Mutations in an antibody Fv against ARHGAP6

The target was human Rho GTPase-activating protein 6 (ARHGAP6): LSLNPIYRQVPRLVDSCCQHLEKHGLQTVGIFRVGSSKKRVRQLREEFDRGIDVSLEEEHSVHDVAALLKEFLRDMPDPLLTRELYTAFINTLLLEPEEQLGTLQLLIYLLPPCNCDTLHRLLQFLSIVARHADDNISKDGQEVTGNKMTSLNLATIFGPNLLHKQKSSDKEFSVQSSARAEESTAIIAVVQKMIENYEALF

The starting Fv, with heavy (HC) and light (LC) chains each numbered sequentially: VH: EVQLVQSGAEVKKPGESLKISCKGSGYTFTSYWIGWVRQMPGKGLEWMGIIYPGSSYTRYSPSFQGQVTISADKSISTAYLQWSSLKASDTAMYYCARTSYDSYDHYWFDYWGQGTLVTVSS VL: QSVLTQPPSVSGAPGQRVTISCTGSSSNIGEGWDVHWYQQLPGTAPKLLIYGNSNRPSGVPDRFSGSKSGTSASLAITGLQSEDEADYYCQSYDDSLYAYVFGGGTKLTVL

The two are predicted to dock like this:
């Protein structure tokens, strides 16, 4: 399997957020779990929506950029992993462990091309964040505090945004990440496996 | 039904340690934050901090950083608030609350425990 | 004291409408942070009334409503009932304090 290093159909917003967070956010404790200003995030979203060549700079808060990425994925008309494939993704957990990765590869292949490219970029980014979760010793011998965002933490955050069974009329579900996470245990497990096995899937 | 049941009232002396508990039920404990809120006698509500039991990630109000320890044991669906050395000024009602969040991590307290009265006096 | 300012008390007769204000600043409500509201009946724990500025959780009657504009938020209670007599708190987040903050509370008296 040959990975293509060029992400042809990745939304500019997604790629820009991932790049900014790879540069500035890998050592931020609690990245994706610290609150953000809705005003600032709305302003950034409007700039991207107008097609302005937005350059995310050092002065842009990693927490605002993290919220922007989550908002984009949450607000997609069809989730990134698609409602059509929901049951198929969930049912991979019922397979023998040695069959699960191959089946996930097939399901990813069945996604629309832009969804597949976007997922590829996102999982690459999330795998990098997870690798920086634990405390570490730098190349210079200095202690570096990890970001504490393990694959499980990231899957808990992103899983409900990447796939859900149905839109609910319950306001708690439609606006609350906690309610979505509670109803998404299976997809969280699937997305955790995707993050942990990113290189084998692409 | 979501319930948060806190440990009973405590009467302590200055300098003593204390750990109070908050047991959650009726929901997936590891999918929600647990927040701690202080209410001093006759006063309003003060946010102390929150913990995400799924990862043990904890965040404190700067006013309480270093003053208390927030922890959780997810195997028994219980969160804790702990002092190593109580002061008379710690006399207050302490609430735990299940804390919901949105994708911007704006937090609100959707279900509350009954409160634990802590009295610290000589 | 509290960075979110509420009137210490408000009152109204049964059936009337009352509003409770929550005045913040550019470092909290004005920066785009949501406002949530809690009711604390005498001798009891607080209860969530409104989250995310205007959303009612299940079980909260629609005579309670919330709104936000500029640096301030408001809780409106219509069809006032004697059971509404309680303390009411707003809550948001403050960027300069790096903390979630509650307003000082408003005692509602039903005449």
């Amino acid at each position: 399997l040959s990975l293509n290093p060029i992400y042809r159909q990745v939304p500019r917003l997604v790629d820009s957020c991932c790049q900014h967070l790879e540069k500035h956010g890998l050592q931020t404790v609690g990245i994706f779990r610290v609150g953000s200003s809705k005003k600032r995030v709305r302003q950034l979203r409007e700039e991207f929506d107008r097609g302005i060549d937005v350059s995310l700079e050092e002065e842009h808060s990693v927490h605002d950029v993290a919220a922007l990425l989550k908002e984009f994925l949450r607000d997609m008309p069809d989730p990134l992993l698609t409602r059509e494939l929901y049951t198929a993704f969930i049912n991979t957990l019922l397979l023998e462990p040695e069959e699960q990765l191959g089946t996930l590869q097939l399901l990813i292949y069945l996604l629309p091309p832009c969804n597949c490219d976007t997922l590829h970029r996102l999982l690459q980014f999330l795998s990098i964040v997870a690798r920086h979760a634990d405390d570490n010793i730098s190349k210079d011998g200095q202690e570096v505090t990890g970001n504490k965002m393990t694959s499980l933490n990231l899957a808990t955050i992103f899983g409900p945004n990447l796939l859900h069974k149905q839109k609910s009329s319950d306001k708690e579900f439609s606006v609350q990440s906690s309610a979505r996470a509670e109803e998404s245990t299976a997809i969280i497990a699937v997305v955790q496996k995707m993050i942990e096995n990113y290189e084998a899937l692409f | 039904e979501v319930q948060l049941v806190q440990s009973g009232a405590e009467v302590k002396k200055p300098g003593e340690s204390l750990k109070i508990s908050c047991k959650g039920s009726g929901y997936t404990f590891t999918s929600y934050w647990i927040g701690w809120v202080r209410q001093m006698p006759g006063k309003g509500l003060e946010w102390m901090g929150i913990i995400y039991p799924g990862s043990s990630y904890t965040r404190y109000s700067p006013s309480f950083q270093g003053q208390v320890t927030i922890s959780a044991d997810k195997s028994i669906s219980t969160a804790y608030l702990q002092w190593s050395s109580l002061k008379a000024s710690d006399t207050a009602m302490y609430y735990c609350a299940r804390t919901s969040y949105d994708s911007y991590d704006h937090y609100w307290f959707d279900y509350w425990g009954q409160g634990t009265l802590v009295t610290v006096s000589s | 004291q509290s960075v979110l300012t509420q009137p210490p008390s408000v009152s109204g007769a049964p059936g009337q409408r009352v509003t409770i204000s929550c005045t913040g600043s550019s470092s909290n409500i004005g920066e785009g942070w949501d406002v949530h509201w809690y009711q604390q009946l005498p001798g009891t724990a607080p209860k969530l009334l409104i989250y995310g500025n205007s959303n009612r959780p299940s079980g909260v009657p629609d005579r309670f409503s919330g709104s936000k504009s500029g640096t301030s938020a408001s809780l409106a209670i219509t069809g006032l009932q004697s059971e509404d007599e309680a303390d009411y708190y707003c809550q948001s987040y403050d960027d300069s304090l790096y903390a979630y903050v509650f307003g000082g509370g408003t005692k509602l008296t039903v005449l």

All structures and binding outcomes here were predicted by modeling, not measured.

The first mutant, HC D105→Q in CDR-H3, was predicted to bind about as tightly as the starting Fv, which remained the parent sequence. Aspartate had rested against target R33 and V34 and formed a salt bridge with target K70. Glutamine lost the bridge but, being longer, also reached target F32, which may have offset the loss.

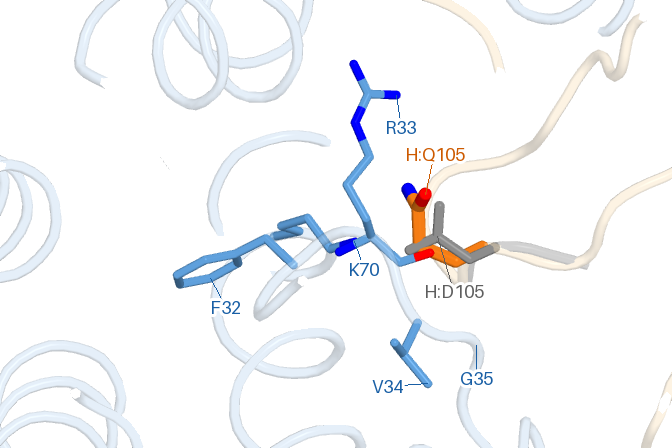
HC D105→Q near target F32, R33, V34, G35 and K70, with the old side chain gray, the new orange and target residues blue. Dashes in these pictures mark polar contacts in a single prediction; the description keeps to bonds found in a majority of the models.

HC D105→L was predicted to bind far more weakly. The complex could not be modeled reliably, so leucine's contacts were unknown. Since neutral glutamine had been tolerated, the likely problem was a branched, nonpolar group beside the charge of target K70.

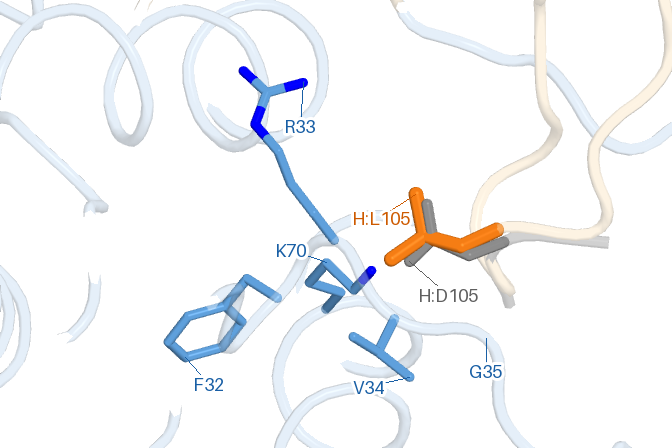
HC D105→L with target F32, R33, V34, G35 and K70.

One position along, HC H106→F also gave much weaker predicted binding. Histidine had hydrogen-bonded to the backbone of target S36 and lain against target K38. No dependable structure emerged for the mutant, but phenylalanine may have been too bulky and hydrophobic for this polar spot.

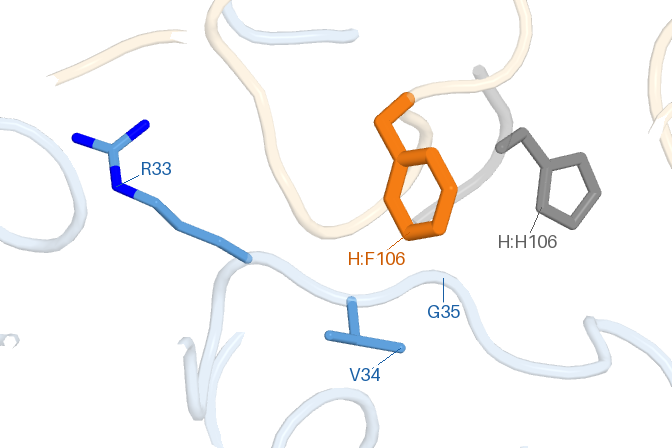
HC H106→F with target R33, V34 and G35, the parent overlaid on the mutant's pose.

With LC Y93→N in CDR-L3, the Fv was predicted to bind far more weakly. The tyrosine had made no consistent target contact and the mutant's placement was uncertain, so contacts did not explain the result. Perhaps the ring supported the neighboring loops.

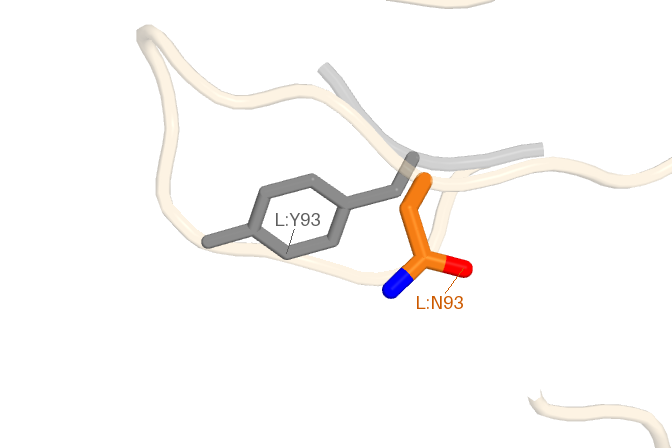
LC Y93→N, the parent overlaid on the mutant's pose, with no target residue near enough to draw.

HC D105→E was predicted to bind more tightly and became the parent sequence. Glutamate kept aspartate's contacts with target R33 and V34 and its salt bridge to K70, while reaching target F32 as glutamine had. The position appeared to need polarity and to reward length and negative charge together.

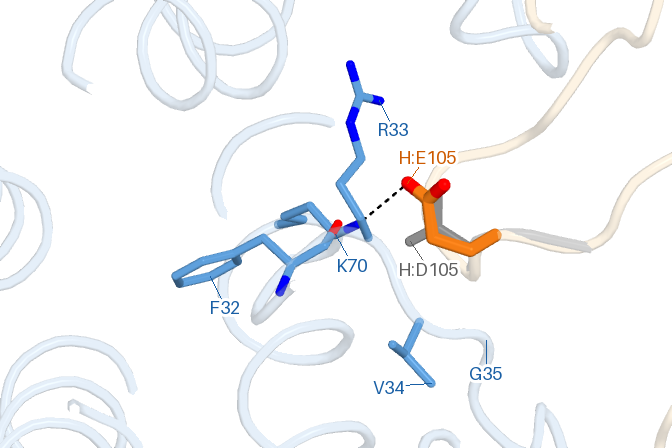
HC D105→E with target F32, R33, V34, G35 and K70.

LC D34→K, in CDR-L1, sharply weakened predicted binding. Aspartate had formed a salt bridge with target K38, and the mutant found no convincing binding mode. Reversing the charge probably turned an attraction into repulsion between two lysines.

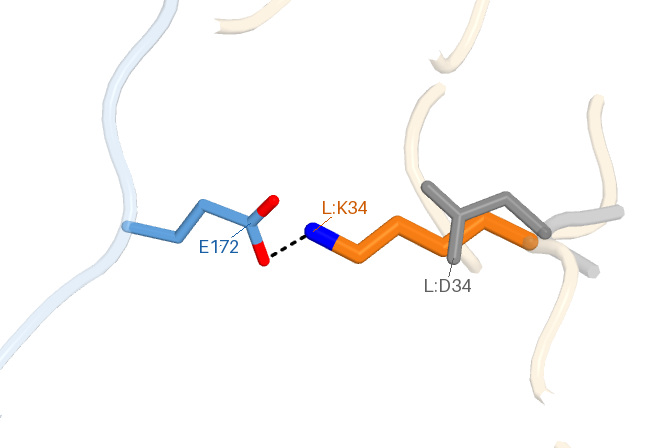
LC D34→K with target E172, the parent overlaid on the mutant's pose.

The double mutant HC T28→S and HC S103→I was predicted to bind more tightly, and both mutations were carried forward. In CDR-H1, serine stayed against target E182, keeping the backbone hydrogen bond but losing the side-chain one. In CDR-H3, isoleucine gave up a hydrogen bond to target R74 and packed against both K70 and R74. Lysine and arginine have hydrocarbon stems that suit a nonpolar neighbor, a plausible source of the gain, although neither mutation was tested alone.

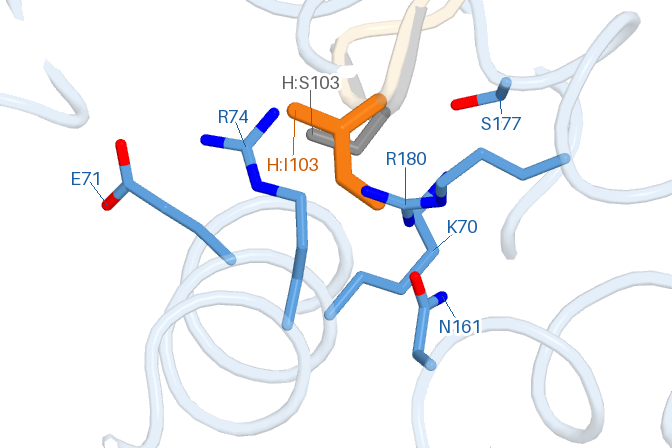
HC S103→I with target K70, E71, R74, N161, S177 and R180.

Pairing LC W33→Q with LC Y51→H left predicted binding essentially unchanged, and neither was kept. In CDR-L1, tryptophan's packing on target G35 and S36 gave way to a glutamine hydrogen bond to the target K38 backbone. In the framework, tyrosine had hydrogen-bonded to target Q176, which histidine only grazed. These changes, with shifts in HC contacts, may have roughly canceled.

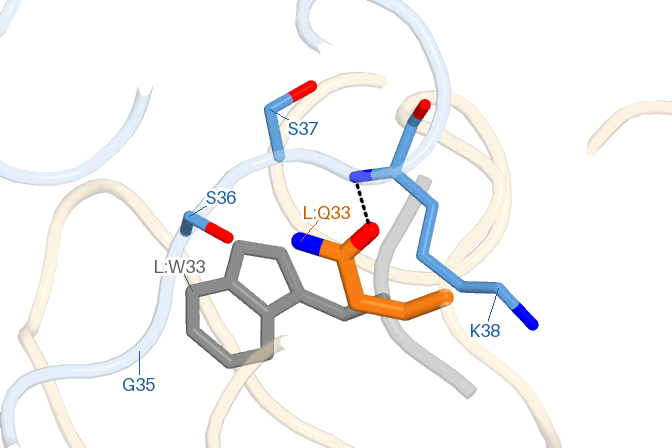
LC W33→Q with target G35, S36, S37 and K38.

A mutant combining HC Y57→S, HC I103→T and HC Y104→D was predicted to bind far more weakly. HC Y57 had touched target G30, R33 and K148, and HC I103 target K70 and R74. HC Y104 had nestled among target K38, V41 and E71, hydrogen-bonding to the last. Smaller side chains probably sacrificed packing, and aspartate may have repelled target E71, but the resulting structure was unreliable and no single mutation could be blamed.

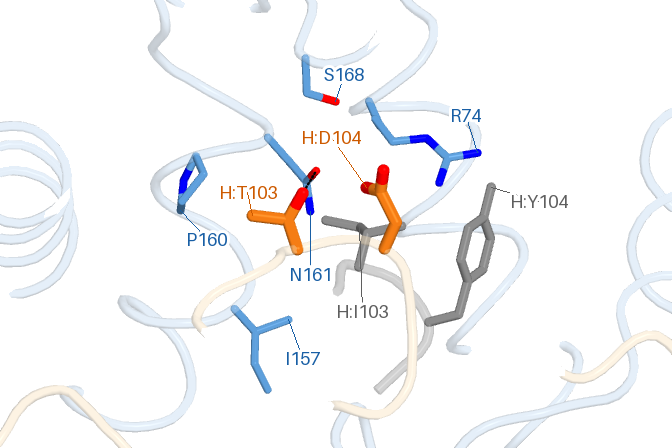
HC I103→T and HC Y104→D with target R74, I157, P160, N161 and S168, the parent overlaid on the mutant's pose.

On its own, HC Y57→K in CDR-H2 led to much weaker predicted binding. Modeling did not settle on a complex, but the mutation would have replaced an aromatic ring with a positive charge beside target R33 and K148, presumably an unfavorable exchange.

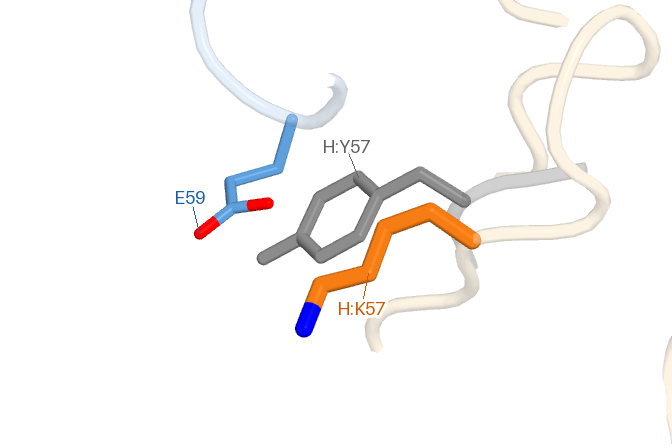
HC Y57→K with target E59, the parent overlaid on the mutant's pose.

Together, HC S55→D, LC E31→A and LC W33→Y gave an Fv predicted to bind more tightly, which became the parent sequence. In CDR-H2, aspartate retained serine's hydrogen bond to target N153, adding a salt bridge with target R33 and packing against L152. Alanine surrendered glutamate's salt bridge to target R40 but kept the backbone hydrogen bond to S37. Tyrosine covered target G35 and S36, as tryptophan had, and also S37. The new charge pair may have helped, but the gain belonged to the mutations as a set.

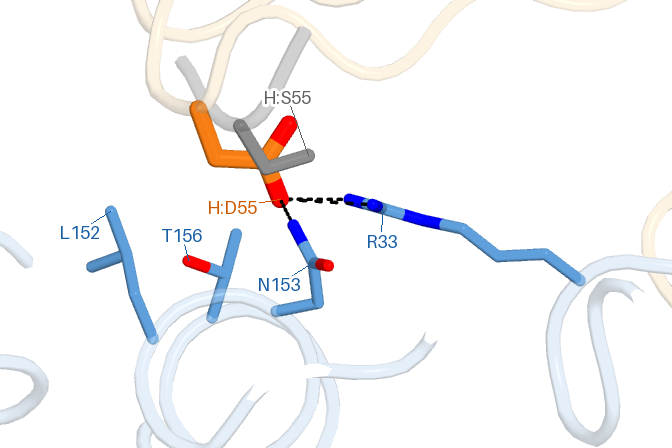
HC S55→D with target R33, L152, N153 and T156.

HC Y104→A with LC N55→Y was predicted to bind far more weakly. The mutant could not be placed with confidence. LC N55, in CDR-L2, had made no lasting target contact, whereas alanine removed the ring lying against target K38, V41 and E71. Losing HC Y104 was therefore the likelier cause, though it was not isolated.

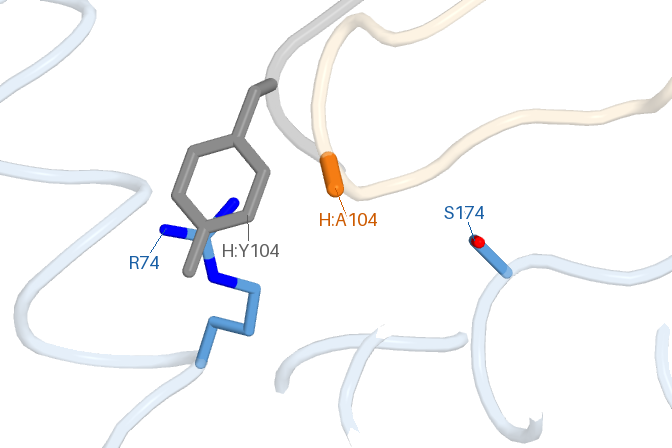
HC Y104→A with target R74 and S174, the parent overlaid on the mutant's pose.

HC S31→E, in CDR-H1, made little difference to predicted binding and was not retained. Serine's contact with target A181 was exchanged for a hydrogen bond to target S184, while some packing elsewhere was lost, suggesting an even trade.

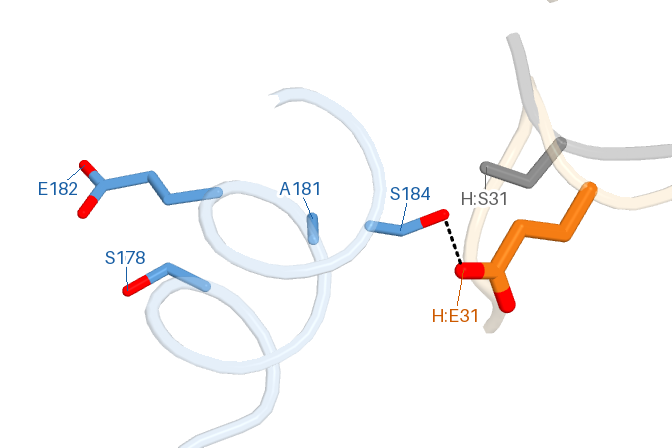
HC S31→E with target S178, A181, E182 and S184.

HC H106→N was predicted to bind about as tightly as the parent sequence, which stayed in place. Asparagine lost the hydrogen bond to target S36 and only brushed K38, while HC Y32 regained contact with target E182. The lost bond thus seemed dispensable, pointing to bulk or hydrophobicity as phenylalanine's earlier problem.

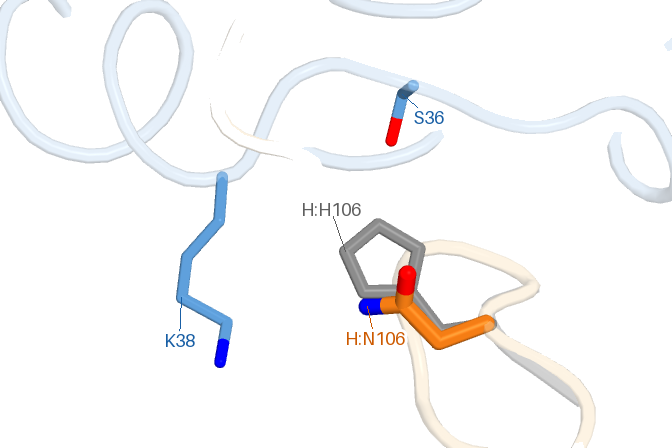
HC H106→N with target S36 and K38.

The best design overall carried HC T28→S, HC S55→D, HC S103→I, HC D105→E, LC E31→A and LC W33→Y, and was predicted to bind far more tightly than the starting Fv.

Its sequence was: VH: EVQLVQSGAEVKKPGESLKISCKGSGYSFTSYWIGWVRQMPGKGLEWMGIIYPGDSYTRYSPSFQGQVTISADKSISTAYLQWSSLKASDTAMYYCARTSYDIYEHYWFDYWGQGTLVTVSS VL: QSVLTQPPSVSGAPGQRVTISCTGSSSNIGAGYDVHWYQQLPGTAPKLLIYGNSNRPSGVPDRFSGSKSGTSASLAITGLQSEDEADYYCQSYDDSLYAYVFGGGTKLTVL

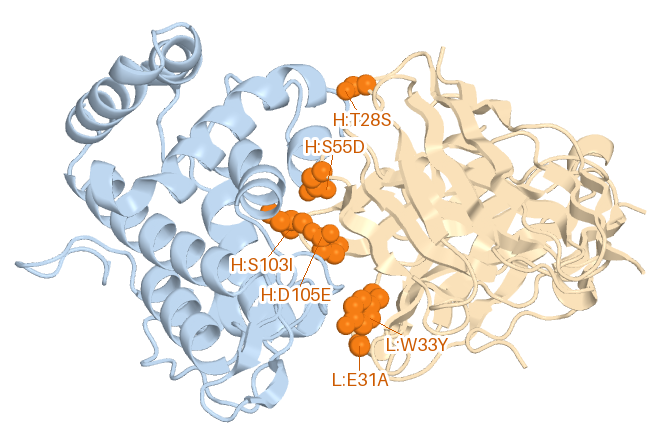
The final complex, with the target pale blue, the Fv pale orange and side chains differing from the start as orange spheres.

Overall, the predictions favored acidic side chains facing the target's basic residues: glutamate at HC 105 for K70, aspartate at LC 34 for K38 and, less certainly, aspartate at HC 55 for R33. Around these, they favored packing from tyrosines at HC 57, HC 104 and LC 33 and isoleucine at HC 103, though much of that evidence came from combined mutations. HC 106 accepted polar histidine or asparagine, and LC Y93 was best left alone. The predictions disfavored lysine at LC 34 or HC 57, hydrophobic replacements at HC 105 or HC 106, and combinations that removed the ring of HC Y104.